# Shaping an antibody interface against a DUF3575 protein

The target is a DUF3575 domain-containing protein from Weeksellaceae.

Target sequence: MKKPTLMICLLLYCTAFSQQNNQLEKSIFNIQAGFVGAWINNELRLANKLALRTEVGIEPAWSVGNGSIWHPNIRIEPRFYYNLNKRAEKGLKTSNNSGNFFGIAFNYRPETVLFSNNENLKGIESFSIVPKWAIRRSFSKNFNYEAGAGLGFRHETDYGNYAESDLHLRIGYTF

Starting Fv, with VH and VL each numbered sequentially: VH: QVQLVQSGAEVKKPGASVKVSCETSGYTLTPLQSSWVRQAPGHGLEWMGWINYEFGETNYAQKLQGRVTMTTDTSTSTAYMELRSLRSDDTAVYYCARAVDHLKGLEYWGQGTLVTVSS VL: DIQMTQSPSSVSASVGDRVTITCRASQGISSYLAWFQHKPGKAPKLLIYAADTLQSGVPSRFSGSGSGTDFTLTISSLQPEDFATYYCQQHRNSPRTFGQGTRLEIK

This is the structural model for those sequences.
Amino acid sequence: MKKPTLMICLLLYCTAFSQQNNQLEKSIFNIQAGFVGAWINNELRLANKLALRTEVGIEPAWSVGNGSIWHPNIRIEPRFYYNLNKRAEKGLKTSNNSGNFFGIAFNYRPETVLFSNNENLKGIESFSIVPKWAIRRSFSKNFNYEAGAGLGFRHETDYGNYAESDLHLRIGYTF
Amino acid sequence: QVQLVQSGAEVKKPGASVKVSCETSGYTLTPLQSSWVRQAPGHGLEWMGWINYEFGETNYAQKLQGRVTMTTDTSTSTAYMELRSLRSDDTAVYYCARAVDHLKGLEYWGQGTLVTVSS
Amino acid sequence: DIQMTQSPSSVSASVGDRVTITCRASQGISSYLAWFQHKPGKAPKLLIYAADTLQSGVPSRFSGSGSGTDFTLTISSLQPEDFATYYCQQHRNSPRTFGQGTRLEIK
């Protein structure tokens, strides 16, 4: 009577399949440079398709006719990777969280200025929530890129509320 | 050169309303925020409120809450301030001012609009 | 609300004099302070922004200093065209409060 053995094999097969290239990495660290800004981040698996990206970076801002500053951004971004199974079925890479995702970026920007070409420029404290869609791909053992777009909402302390667009274009190194 | 041109002087009776316009001309991008400031005879400058162009969000001085409405028309780069239920102590010169940069605050000012409230 | 207190309320001075006007905030405003010159029949004019930065086109005899709660506007050598009322304004917080003004009169 081999029916229990077949069930165990099917269970092991399902378990093995769910642990392979259709699973998010447990934890990954990246250094990334973008069209605007540079970032150090970690992406932590919370569930089978859900990751939490935590980032600290620097971003430029400009004052027309007065110069530019670089200021910090602290970002927390849950990411839902919805196509890992489909990519694995097609033989495409899924390691290093290579897939497509929907995310919601929560940004905090203090009024701190890190670098400036005009010492009189000041930063403005802000908080933002930016839903986005993006892709993350690996093109070698340790290199990645991310591309996507988002549109959300920014609150500037004592200056009011504004739309925020995110053109997400990054190249990075995974440790 | 950026210039702000306000509507002309007005004489009103108590209980009426007044709407002052402020049009931006010259080369510049749409300002982030438009502010309104008034000066009654014999008094200093009094901040009335601001309006953000992007979402039309407003913030008014507490003493004016309920009587003032600020609006914008981004297609003509014009800001408006309406003050209702006028009183004699609302007699003042009303200025619009615009910030292109929060660092500089009120960089550009209109010429002022005298509003006289008398019986 | 942040209260802005100017001192003195008025000053009589002669051409060539050095004039100092102070402005005190009731709580810290960092460097979010501007100085304005206001002449009768004209709109206010921005002189100093960010507490110490001279606006383009403003004569170098005007200077500002201070941070936090205590700020100073200085005119190093008074000229006839400097007869006006001077206001400080904080713009760290809403409401964007003004000082009560300092009237500068020529002796």

All structures and binding changes here come from computed predictions of the interface, not from measurement.

## VH CDR3 and the VL framework

Step 1 is VH Ala99Thr, at a CDR3 position with no stable target contact. There is reason to expect that this edit makes binding stronger, and it enters the running best. Threonine makes no lasting contact either. Elsewhere, VL Arg96 comes to rest against target Tyr159, while VH His102 loses its hydrogen bond to target Glu156. The benefit is probably indirect, and the contacts do not settle its cause.

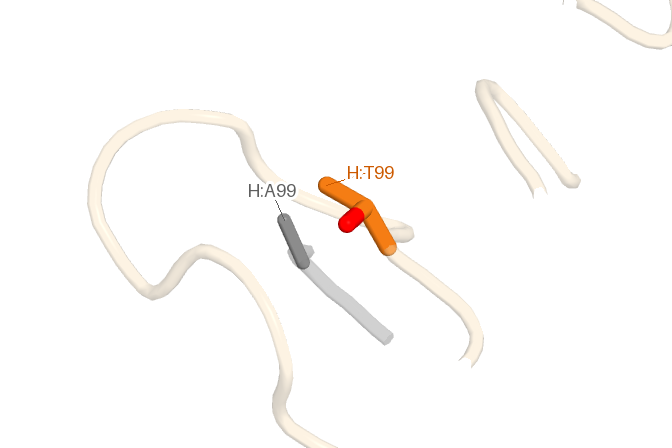
VH Ala99Thr, old side chain in gray and new in orange, with no target residue (blue in the close-ups) near enough to draw. These views use one predicted model apiece and draw its polar contacts as dashes; the text counts only contacts that most of the models share.

Step 2, VL Tyr49Lys, replaces a framework tyrosine that lies against target Asn66 and hydrogen-bonds to it. The edit is expected to lower affinity, so it is dropped. Lysine only grazes Asn66. VH Lys104 gains a salt bridge to target Glu156, but VH His102 leaves target Ile124 and Tyr159. A positive charge may suit this spot poorly and unsettle nearby packing.

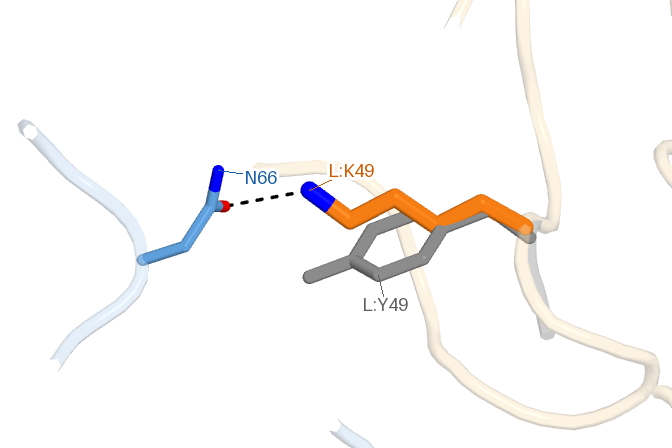
VL Tyr49Lys beside target Asn66, with the old binder superimposed on the new pose.

## CDR2 of each chain

Step 3, VH Phe55Ala, removes a ring nestled against target Phe153, Asn161, Tyr162 and Ala163. The prediction classes this mutant as strongly affinity-reducing, and phenylalanine stays. No reliable binding arrangement emerges, so new contacts cannot be read. A methyl group presumably cannot cover the surface that the ring buries.

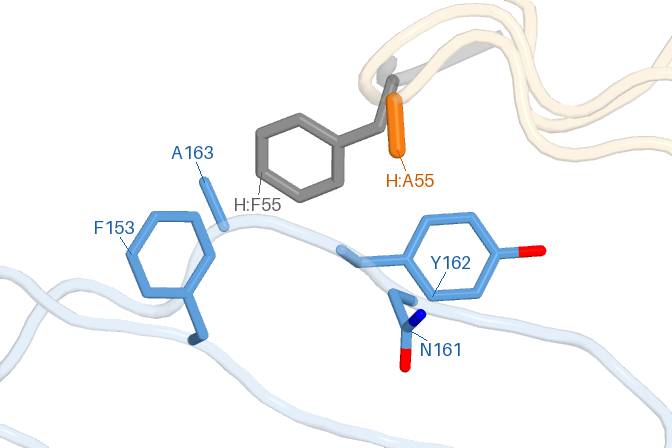
VH Phe55Ala with target Phe153, Asn161, Tyr162 and Ala163.

Step 4 is VL Thr53Val, where threonine just brushes target Asn66. There is reason to expect binding that is about as strong as before, and the running best is unchanged. Valine settles against target Asn120. The two side chains are similar in shape, which suggests that the hydroxyl contributes little in this pose.

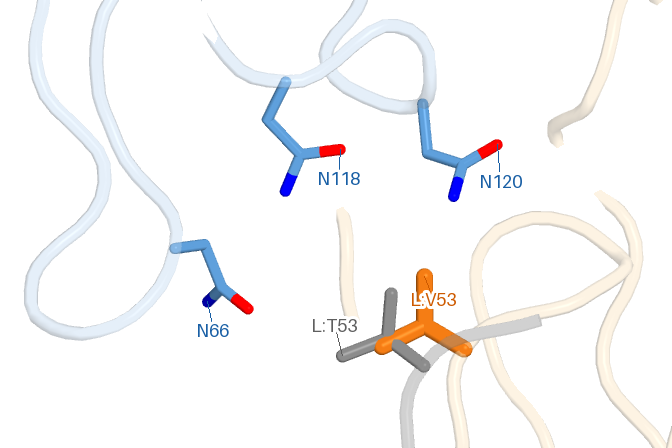
VL Thr53Val with target Asn66, Asn118 and Asn120.

## Around target Asp158 and Tyr159

Step 5 is VL Arg96Thr. This CDR3 arginine hydrogen-bonds to the backbone of target Asp158 and leans on target Tyr159. The edit is expected to lower affinity sharply and is discarded. The mutant cannot be placed on the target with confidence. Threonine is probably too short to reach these partners, and it offers no positive charge to complement the aspartate.

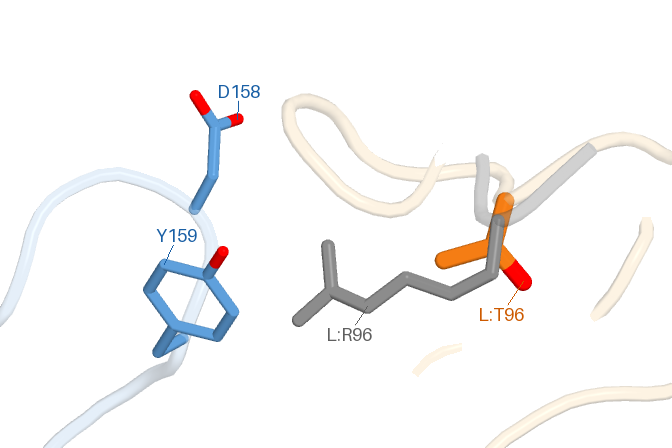
VL Arg96Thr with target Asp158 and Tyr159.

Step 6, VH Gln33Ile, changes a CDR1 residue that hydrogen-bonds to the backbone of target Tyr159. Its predicted class is strongly affinity-reducing, so glutamine remains. Again, the modelled complex is too uncertain to interpret. An isoleucine side chain cannot form hydrogen bonds, and its branched shape may also fit badly here.

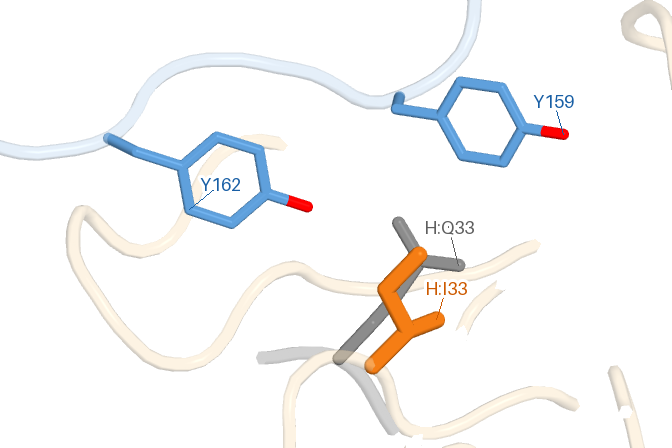
VH Gln33Ile with target Tyr159 and Tyr162.

## The target loops bearing Lys122 and Glu111

Step 7 is VH Leu103His, at a CDR3 leucine that touches target Leu121. There is reason to expect little change in binding, and the running best keeps leucine. Histidine contacts target Leu121 and Lys122 and hydrogen-bonds to the latter's backbone. Meanwhile, VH Gln33 loses its bond to target Tyr159. Local gains and distant losses plausibly cancel.

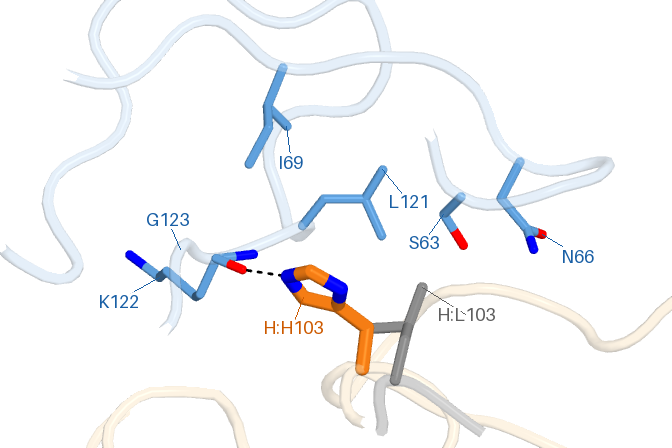
VH Leu103His among target residues including Ser63, Leu121 and Lys122.

Step 8, VL Ser31Phe, enlarges a CDR1 residue in glancing contact with target Asn120. The edit is expected to lower affinity and is set aside. The ring lies against target Lys122, and VL Arg92 gains a salt bridge to target Asp158, but the bond from VH Gln33 to target Tyr159 disappears. The added bulk may cost more across the interface than it earns locally.

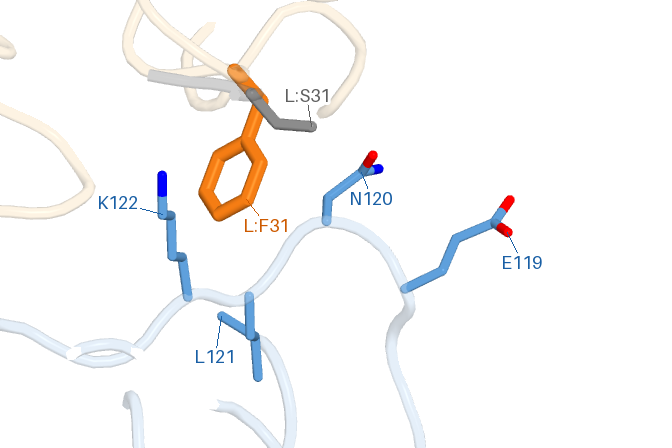
VL Ser31Phe with target Glu119, Asn120, Leu121 and Lys122.

Step 9, VL Ser30Glu, alters the neighbouring serine, which skims target Lys122. This mutant is computed to be affinity-reducing, so serine is retained. The new carboxylate sits close to target Glu111, making repulsion between like charges the likely cause. A nearby lysine does not ensure a good home for an acidic side chain.

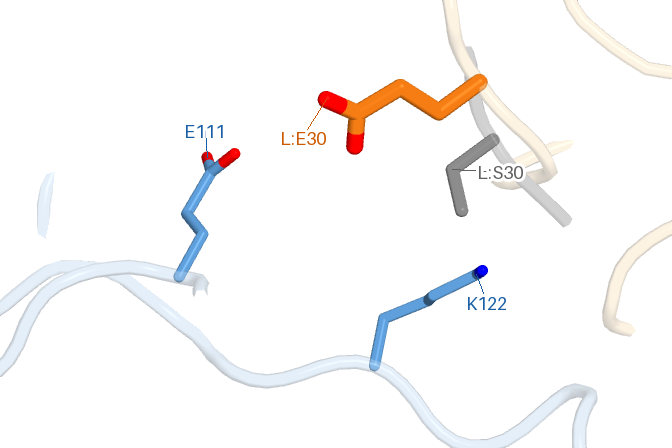
VL Ser30Glu with target Glu111 and Lys122.

## VL CDR3 and the framework beside CDR2

Step 10 is VL His91Arg, at a residue whose backbone hydrogen-bonds to target Tyr159. There is reason to expect stronger binding, and the edit joins VH Ala99Thr in the running best. Arginine lies against target Asp158, and the pose shifts. VH Thr99 now meets target Tyr159, and VH His102 regains its bond to target Glu156, although VH Leu32 leaves target Tyr162. Placing a positive charge beside the aspartate probably helps, as may the rearrangement itself.

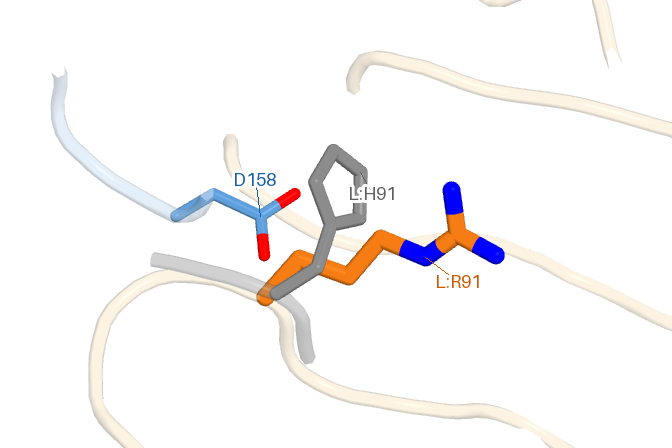
VL His91Arg beside target Asp158, with the old binder superimposed on the new pose.

Step 11 is VL Tyr49Met. In the shifted pose, the tyrosine hydrogen-bonds to the backbone of target Asn120. The edit is expected to raise affinity and is carried forward. Methionine rests against target Lys122, which loses its salt bridge to VL Asp52 but gains a hydrogen bond with the backbone of VH His102. VH Leu103 also reaches target Ile124. A flexible, uncharged side chain may let this target loop fit more closely. The lysine of step 2 is flexible but charged, though the different poses limit that comparison.

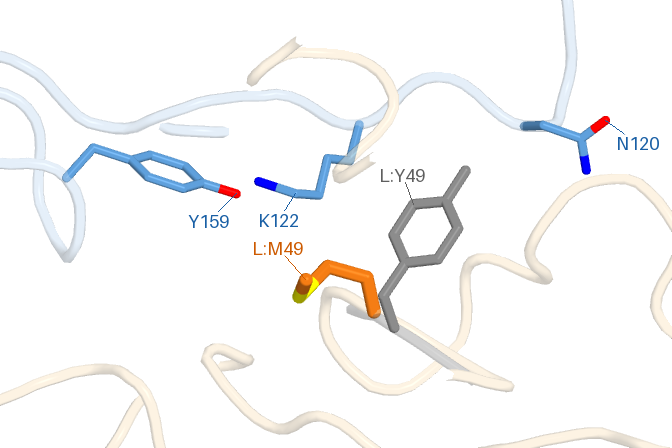
VL Tyr49Met with target Asn120, Lys122 and Tyr159.

## Facing target Glu125 and Thr157

Step 12 is VL Arg92His. The arginine forms a salt bridge with target Glu125 and lies along target Thr157, hydrogen-bonding to it. The predicted classification is strongly affinity-reducing, and arginine stays. Histidine makes only slight contact with target Asp158, while VH His102 loses its hold on target Lys122 and Ile124. Being shorter and mostly uncharged, histidine probably cannot sustain the link to Glu125.

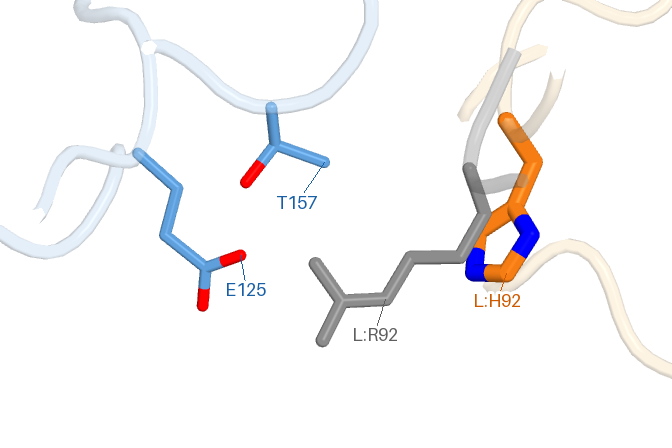
VL Arg92His with target Glu125 and Thr157.

Step 13, VL Arg92Ser, replaces the same partner of target Glu125 and Thr157. There is reason to expect much weaker binding, so the running best stands. Serine finds no consistent target contact, and VH His102 again parts from target Lys122 and Ile124. A small polar group apparently cannot substitute for reach and charge.

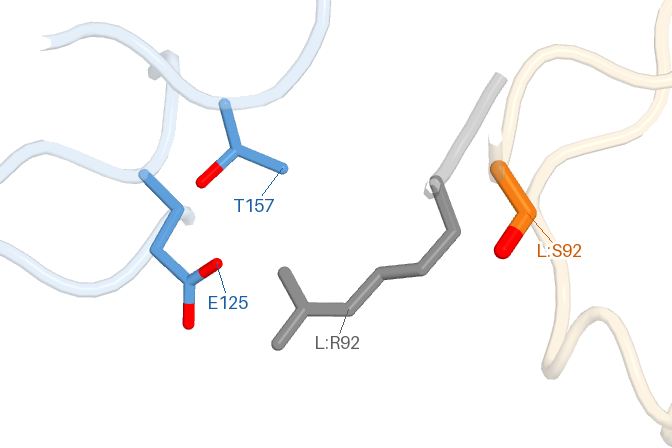
VL Arg92Ser with target Glu125 and Thr157.

Step 14, VL Arg92Lys, again changes the arginine that engages target Glu125 and Thr157. The edit is expected to leave affinity roughly intact and is not adopted. Lysine preserves the salt bridge without the Thr157 contacts. Taken together, the variants suggest that a long, positive side chain reaching Glu125 matters most here.

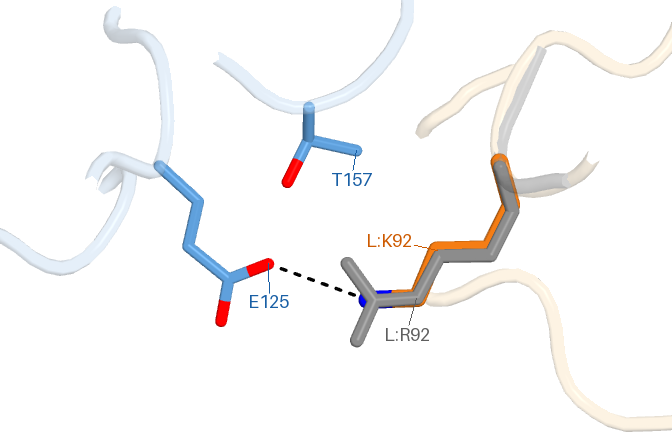
VL Arg92Lys with target Glu125 and Thr157.

## VH CDR3 against the target strand

Step 15 is VH Leu103Ala. Leucine now fits against target Ala61, Trp62, Ser63 and Ile124, and its backbone hydrogen-bonds to that of target Lys122. The mutant is predicted to be affinity-reducing and is left behind. Alanine scarcely reaches target Leu121, and VH Lys104 loses its hydrogen bond to target Asn66. Since histidine is tolerated in the earlier pose, this position probably needs bulk more than leucine specifically.

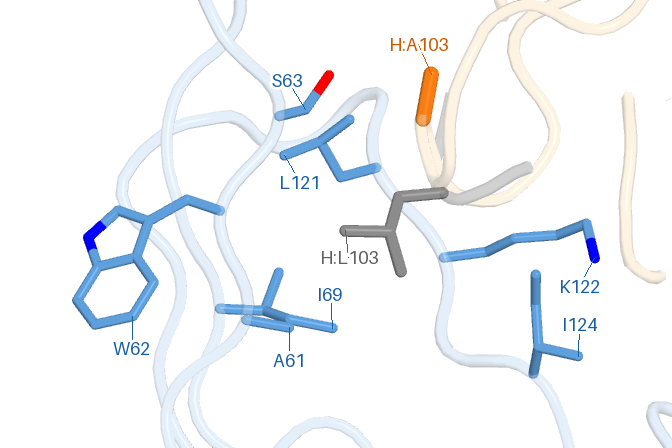
VH Leu103Ala among target residues including Ala61, Trp62, Ser63, Lys122 and Ile124.

## The interface as a whole

The overall best design is VH Ala99Thr + VL His91Arg + VL Tyr49Met. It is predicted to bind far better than the starting Fv, with a confidently modelled interface.

Final sequence: VH: QVQLVQSGAEVKKPGASVKVSCETSGYTLTPLQSSWVRQAPGHGLEWMGWINYEFGETNYAQKLQGRVTMTTDTSTSTAYMELRSLRSDDTAVYYCARTVDHLKGLEYWGQGTLVTVSS VL: DIQMTQSPSSVSASVGDRVTITCRASQGISSYLAWFQHKPGKAPKLLIMAADTLQSGVPSRFSGSGSGTDFTLTISSLQPEDFATYYCQQRRNSPRTFGQGTRLEIK

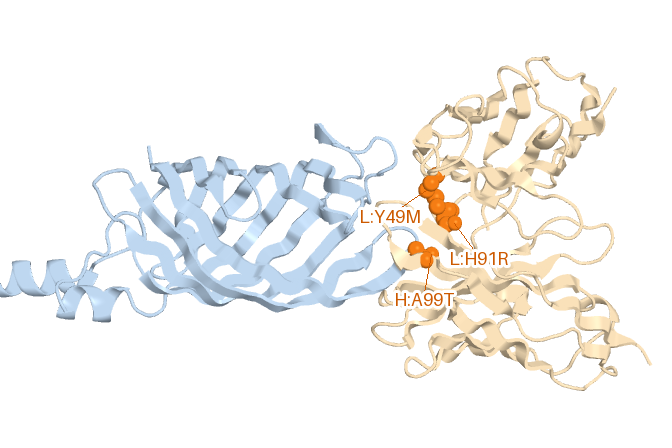
The final complex, with the target in pale blue, the binder in pale orange and the side chains that differ from the start as orange spheres.

The predictions favor a binder that grips the target segment from Asp158 to Ala163, using an aromatic ring at VH 55 and a hydrogen-bonding glutamine at VH 33. VH Trp50, Asn52, Glu54 and Glu57 also line this segment, although no edit tests them. The acidic target residues call for long, positive side chains: arginines at VL 91 and 96 form salt bridges with target Asp158 in the final model, and either arginine or lysine at VL 92 pairs with target Glu125.

Near target Lys122, the predictions favor uncharged methionine at VL 49 and a bulky residue at VH 103. They also prefer threonine to alanine at VH 99, probably for an indirect reason. They argue against shortening VH 55, VH 103, VL 92 or VL 96, and against isoleucine at VH 33, lysine at VL 49, a large ring at VL 31, or a negative charge at VL 30 beside target Glu111.